The starting design was a 117-residue nanobody that sat with its three CDR loops against the helices and connecting loops of its target, a TetR family transcriptional regulator C-terminal domain-containing protein from Brevibacterium permense.

Target sequence: MLHRRWQQRLSAKRWPEDPRLAIREAWCEALPLDDDRRLETHVWLASSITARSVSARQALGSINEGLDRLCANTIEVYTGRVGDASARTALRAFTDGLALNGIVDPERFTPSVVESSLDLYLDGLQRPDQ

Starting nanobody: QVQLQESGGGLVEAGGSLRLSCLGSGLISKIMLRGWFRQAPGKEREFVASIYRTGGLINYADSVKGRFTISRDNAKNTVYLQMSSLKPEDTAVYYCAGGSLVDERVWGQGTQVTVSS

Backbone model:
């Protein structure tokens, strides 16, 4: 299934030593940056609206759990805060918006626009306060 | 499959020091982040410290900053928690946890740390 493709790519990936670069590369695997990822994103979006069978809902649930874990790890890596549910929700909403717009408005949300928007968001995440 | 095994717990007097070890085995190359959590009786499991696989990017809970140091030895596939200036409030079962960026975390069995007053 398509959720296993994403997980299989991440499982086989050689990760950079820089943890922020590793996070960025993981998000790039989940965003519609080429034809295969666009297909995966399109299926994820369509399933979010219409999935009715048990197997379809389980596959969608598995994808969304992986995205939620990536959000949690992203916030921990960038801010040092564990369990910050508001920050995780904001990141999830933002990345879902990039994925959606990469599908419905691909001429404006080109791969380079999606990547630079991701970079801008990640760079703006708050470092731990004094 | 990844397995994590803690060691180094015990009884120590307040103000004392202890070093915990977390040995990883199996497909540990897939573990990007390793950390320590603790659970005191009747309380929820809470975060203590974390370290990225390559030794960069270290995080600490506020309650342990300045007293605890997380480190790693990649040749031994081991993550350490050096605890100093221990307080009775640090008494808990300490768990090692590890995970990839997207997979469910793997947990060790835990090691008891008891700090007497």
């Amino acid at each position: 299934m398509l959720h296993r493709r994403w997980q299989q790519r991440l499982s086989a990936k050689r990760w950079p030593e820089d943890p922020r670069l590793a996070i960025r590369e993981a998000w790039c695997e989940a965003l519609p940056l080429d034809d295969d990822r666009r297909l995966e994103t399109h299926v994820w979006l369509a399933s979010s609206i219409t999935a009715r069978s048990v197997s379809a809902r389980q596959a969608l649930g598995s994808i969304n759990e992986g995205l939620d874990r990536l959000c949690a790890n992203t916030i921990e890596v960038y801010t040092g805060r564990v369990g910050d549910a508001s920050a995780r929700t904001a990141l999830r909403a933002f990345t879902d918006g990039l994925a959606l717009n990469g599908i419905v408005d691909p001429e404006r949300f080109t791969p380079s626009v999606v990547e630079s928007s991701l970079d801008l968001y990640l760079d703006g995440l708050q470092r731990p306060d004094q | 499959q990844v397995q994590l095994q803690e060691s180094g717990g015990g009884l120590v007097e307040a103000g004392g020091s202890l070093r915990l070890s977390c040995l990883g085995s199996g497909l540990i190359s897939k573990i990007m982040l390793r950390g320590w959590f603790r659970q005191a009786p009747g309380k929820e499991r809470e975060f203590v410290a974390s370290i990225y696989r390559t030794g960069g990017l270290i995080n600490y809970a506020d309650s342990v900053k300045g007293r605890f140091t997380i480190s790693r030895d990649n040749a031994k596939n081991t993550v350490y928690l050096q605890m100093s200036s221990l307080k009775p409030e640090d008494t808990a079962v300490y768990y090692c946890a590890g995970g990839s960026l997207v997979d469910e975390r793997v947990w060790g069995q835990g090691t008891q740390v008891t700090v007497s007053s």

In CDR3, binder L101 nestled among target W15, A22, I23 and N73, while its neighbour V102 lay against target W6, L10, G66 and L70. CDR1 reached target W15 through M32, CDR2 covered target E17, P19 and V77, and framework residue F47 touched target V82.

All structures and outcomes here came from computer prediction, not from an assay. Each mutant was made from the best design so far, called the template.

## Y52→M in CDR2

Y52→M likely made a poorer binder than the template. The tyrosine had rested on target P19, and the methionine mutant could not be placed reliably. Aromatic rings stack well on proline, so a flexible thioether may have been a poor substitute.

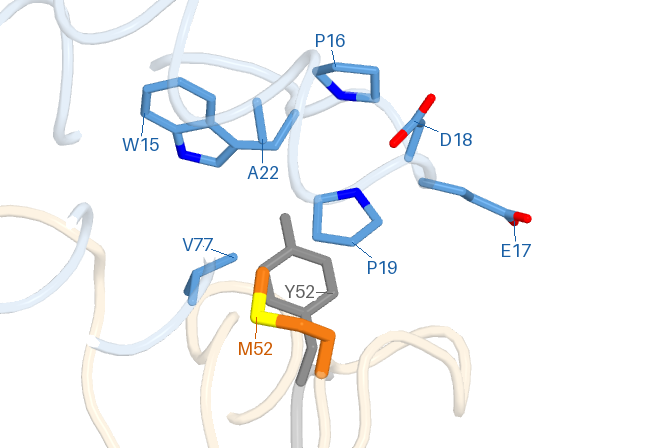
Y52→M near target W15, P19 and V77, with the old side chain in gray, the new one in orange and target residues in blue. These views use one predicted model apiece and draw its polar contacts as dashes; the text goes by what most predictions agree on, which may be fewer bonds.

## R105→F in CDR3

When R105→F was introduced, the predicted complex was far weaker. The arginine had only grazed target E76, yet without it no dependable binding arrangement emerged. Losing a positive charge near that glutamate may have mattered more than the faint contact suggested.

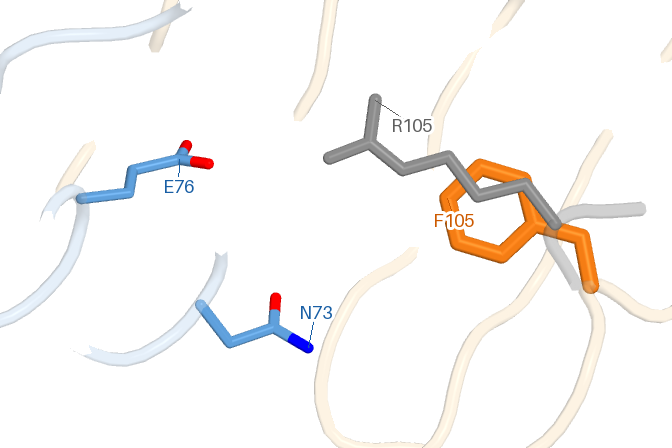
R105→F beside target N73 and E76.

## L57→W in CDR2

In silico, the affinity of the L57→W mutant was on par with the template's. Tryptophan kept the leucine's contacts with target P19 and V77 and also reached R20 and R127. The wider footprint brought no evident benefit, and leucine stayed.

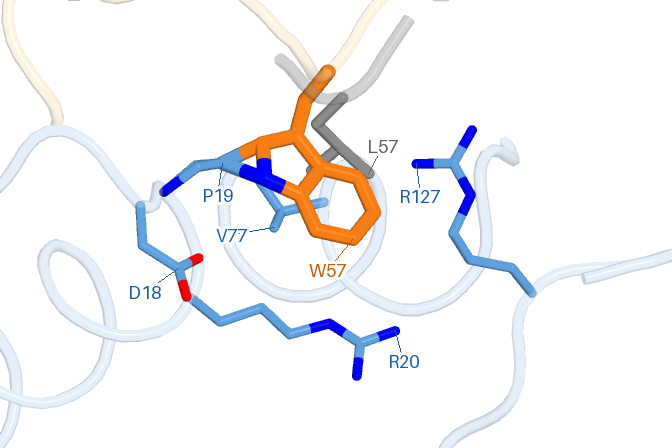
L57→W among target P19, R20, V77 and R127.

## L57→V in CDR2

The L57→V mutant was predicted to bind better. The shorter valine still touched target P19 and V77, and binder Y52 gained a hydrogen bond to target N73. Trimming this side chain may have let its neighbours settle more favorably. This mutant became the template.

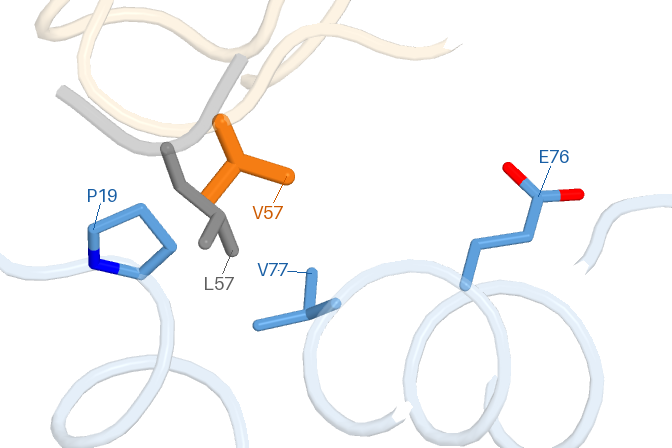
L57→V with target P19, E76 and V77.

## V102→L in CDR3

Next to the template, the V102→L mutant was expected to bind far worse. Valine had fitted against target W6, L10, G66 and L70, with its backbone hydrogen-bonded to R69. The mutant's position on the target was uncertain. Leucine is also hydrophobic, but it is longer and branches farther out, which may not have suited this space.

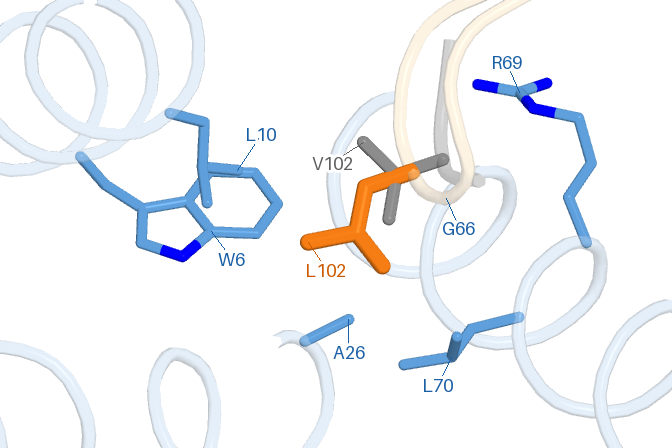
V102→L among target W6, L10, G66, R69 and L70.

## L101→T in CDR3

L101→T gave what was computed to be a much poorer binder, with no trustworthy placement on the target. Leucine had lain against target W15, A22, I23 and N73, and its backbone had hydrogen-bonded to L70 and N73. Small, polar threonine probably could not fill this largely greasy pocket.

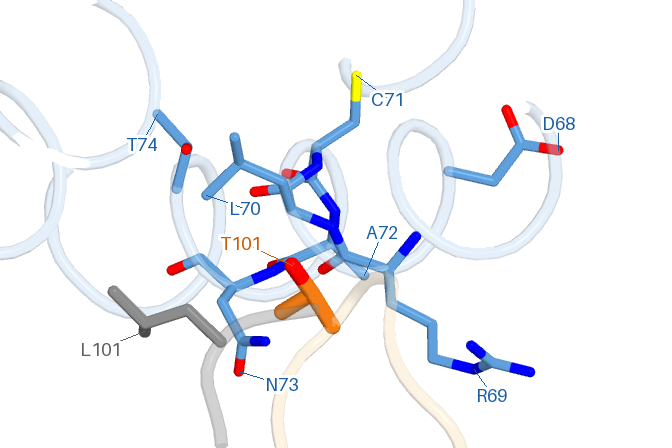
L101→T, laid onto the earlier design's pose, near target R69, L70 and N73.

## G99→L in CDR3

With G99→L introduced, the modelled complex was far tighter. Glycine had made no lasting contact, whereas leucine leaned on target N73 and E76.

The nanobody also shifted. Binder M32 now reached target V77, and binder L33 met target E76 and V77. Binder Y52 gave up its hydrogen bond to target N73, and binder V57 left target P19 and V77. The gain plausibly came both from filling a gap and from seating CDR1 against the helix. This mutant, still carrying V57, became the template.

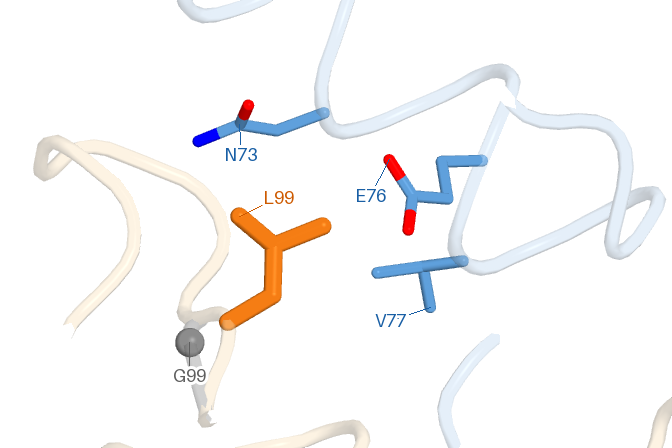
G99→L with target N73, E76 and V77, the old binder laid onto the new pose.

## R53→Y in CDR2

The computed affinity of the R53→Y mutant declined relative to the template. Arginine had hydrogen-bonded to the backbone of target W15 and P16. Tyrosine instead rested on target E17 and bonded to its backbone. A flexible, positive side chain may have better suited this loop, which carries the acidic E17 and D18.

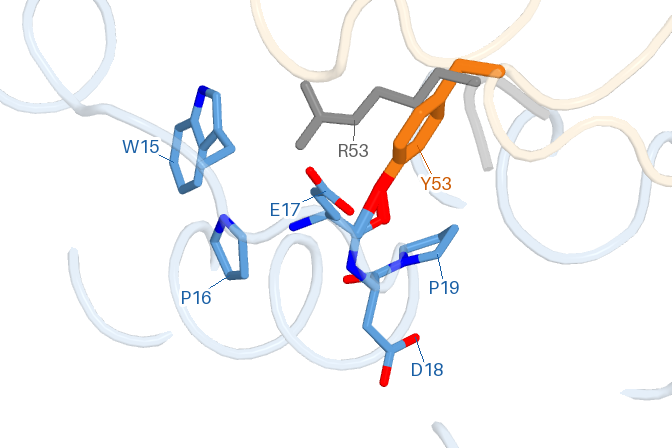
R53→Y along target W15, P16, E17 and D18.

## V102→S in CDR3

The V102→S mutant was predicted to bind worse. In the shifted pose valine touched target L10, and so did serine. Binder S50 and Y52 gained hydrogen bonds to the target backbone, and binder L101 reached target A26, but binder L33 and F47 lost their hold on target V77 and V82, respectively. The new contacts apparently did not make up for reduced hydrophobic packing.

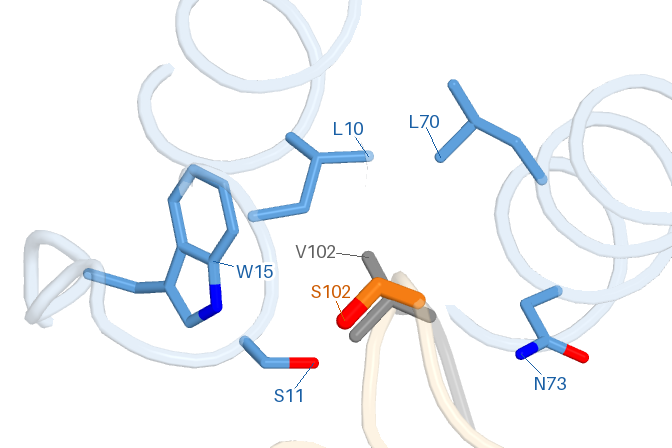
V102→S near target L10, W15 and L70.

## Y52→R in CDR2

Compared with the template, the Y52→R mutant was expected to bind about equally well. Arginine preserved the tyrosine's packing on target P19 and V77 and its hydrogen bond to the V77 backbone, and it also bonded to the backbone of target Y78. Binder V57 picked up target T79, but binder R53 lost its hydrogen bonds and binder E104 left target R69. Gains and losses seemed to cancel, and the template stayed.

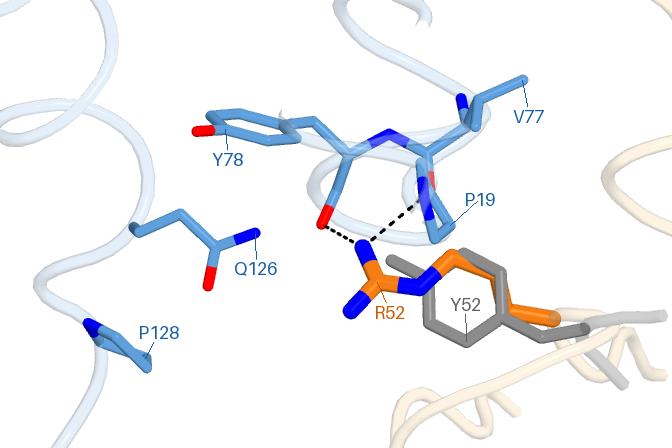
Y52→R beside target P19, V77 and Y78.

## Y52→W in CDR2

Y52→W produced a better predicted binder than the template. Tryptophan held on to target P19 and V77, backbone hydrogen bond included, and its broader ring extended to target Y78.

Binder R53, L101 and V102 gained packing on target E17, A26 and W15, respectively. Binder R53 lost its bonds to the target backbone, and binder F47 left target V82. The added packing probably outweighed these losses. W52 joined V57 and L99 in the template.

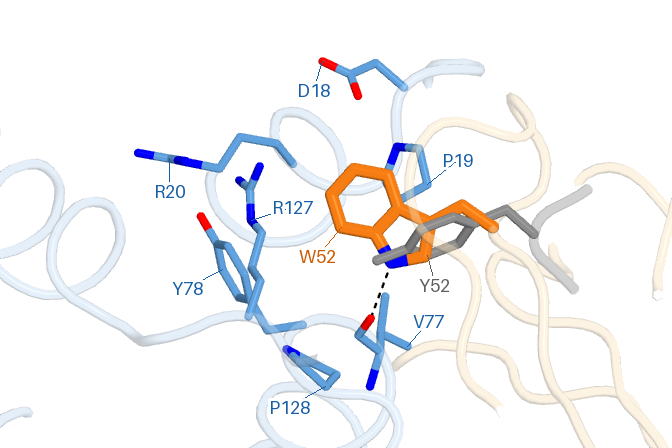
Y52→W with target P19, V77 and Y78.

## S50→D in CDR2

When S50→D was introduced, the predicted complex was much weaker. Serine had only brushed target G80, and the mutant yielded no convincing docked structure. Aspartate may have brought a charge into tight quarters with nothing to balance it.

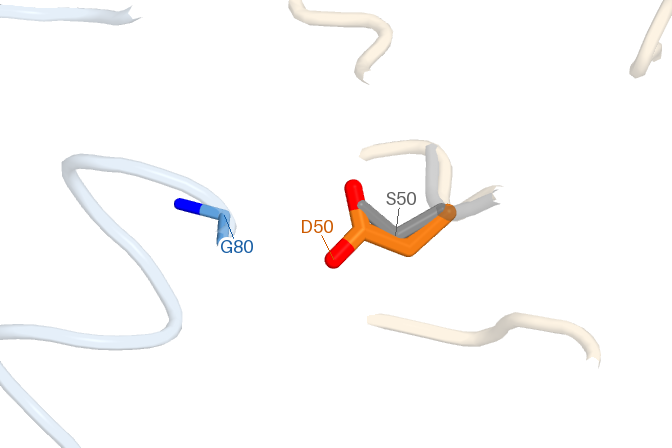
S50→D, laid onto the earlier design's pose, next to target G80.

## M32→Y in CDR1

In silico, the affinity of the M32→Y mutant fell steeply. Methionine had threaded among target W15, P19, A22 and V77, while tyrosine kept only W15. Binder V102 also lost touch with target W15. A rigid ring probably could not follow the contours that a flexible chain had.

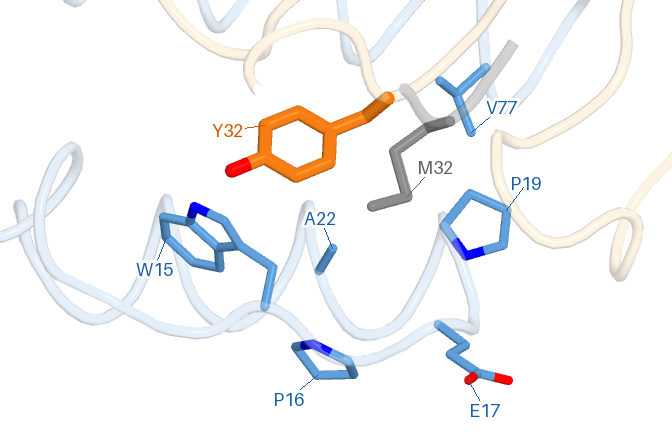
M32→Y among target W15, P19, A22 and V77.

## L99→F in CDR3

The L99→F mutant was predicted to bind far worse. Phenylalanine kept target E76 but traded N73 for V82. Binder L33, N59 and L101 lost contact with target E76, G80 and A26, respectively, although other contacts formed at target G80 and P16. The ring seemed too bulky for the space leucine had filled.

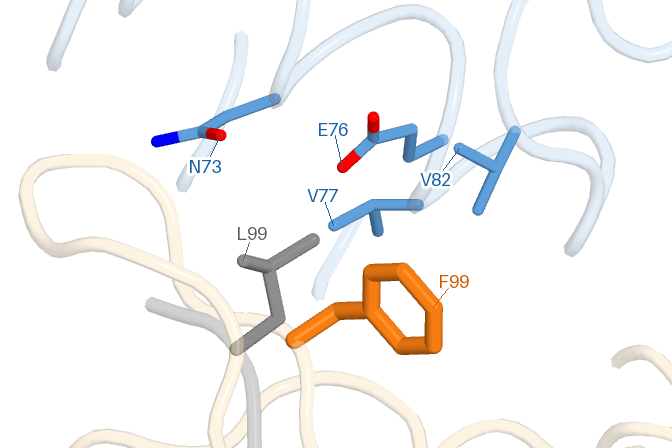
L99→F near target N73, E76 and V82.

## S50→H in CDR2

Next to the template, the S50→H mutant was expected to bind much worse. Where serine had skimmed target G80, histidine pressed against target E76 and hydrogen-bonded to it. The nanobody moved, bringing binder F47 back to target V82 but taking binder M32 off target A22 and V77, and binder R53 off target E17. A good local contact apparently came at the expense of the wider fit.

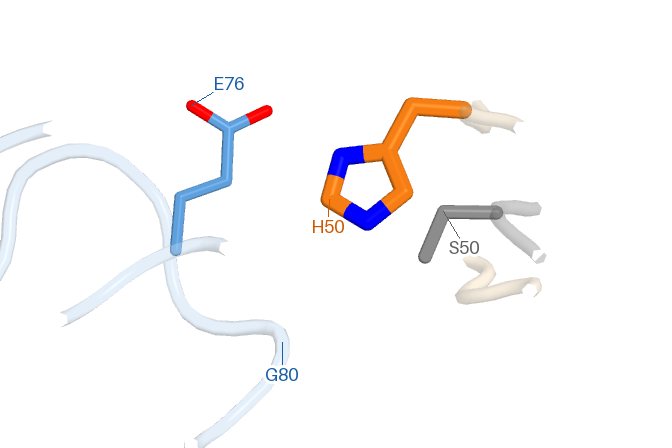
S50→H with target E76 and G80.

## The resulting design

The best design carried Y52→W, L57→V and G99→L. Its interface was confidently modelled, and it was predicted to bind far better than the starting nanobody.

Final sequence: QVQLQESGGGLVEAGGSLRLSCLGSGLISKIMLRGWFRQAPGKEREFVASIWRTGGVINYADSVKGRFTISRDNAKNTVYLQMSSLKPEDTAVYYCAGLSLVDERVWGQGTQVTVSS

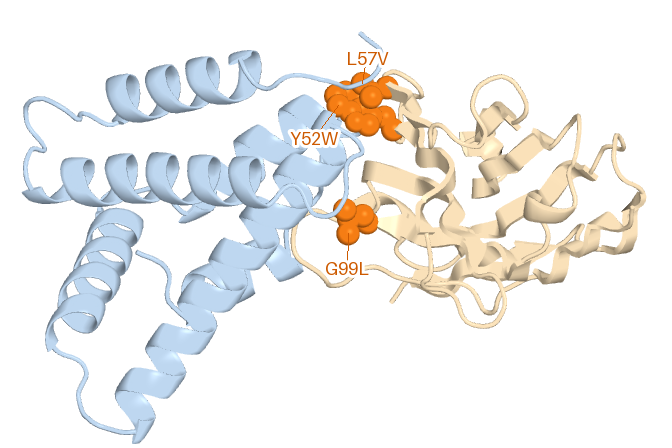
The whole final complex, with the target in pale blue, the binder in pale orange and side chains that differ from the start as orange spheres.

## What this target wants

The predictions favored closely sized hydrophobic side chains at the centre of the interface. In CDR3, that meant leucine at 101 against target W15, A22, I23 and A26, valine at 102 against target L10 and W15, and leucine at 99 across target N73 and E76. In the other loops, they favored flexible methionine at 32 between target W15 and V77, and broad tryptophan at 52 over target P19, V77 and Y78. Valine at 57 helped in the early pose, although it ended up without a steady contact.

Polar contacts completed the modelled interface. The CDR3 backbone hydrogen-bonded to target N73, and binder E104 and R105 formed salt bridges with target R69 and E76, respectively. Arginine fared better than the aromatic replacements tried at binder positions 53 and 105.

The predictions argued against small polar residues at binder positions 101 and 102, extra length at 102, aromatic rings at 32 and 99, and an acidic or bulky replacement for serine at 50. Added bulk was favored only where it appeared to improve the fit of the surrounding loops as well.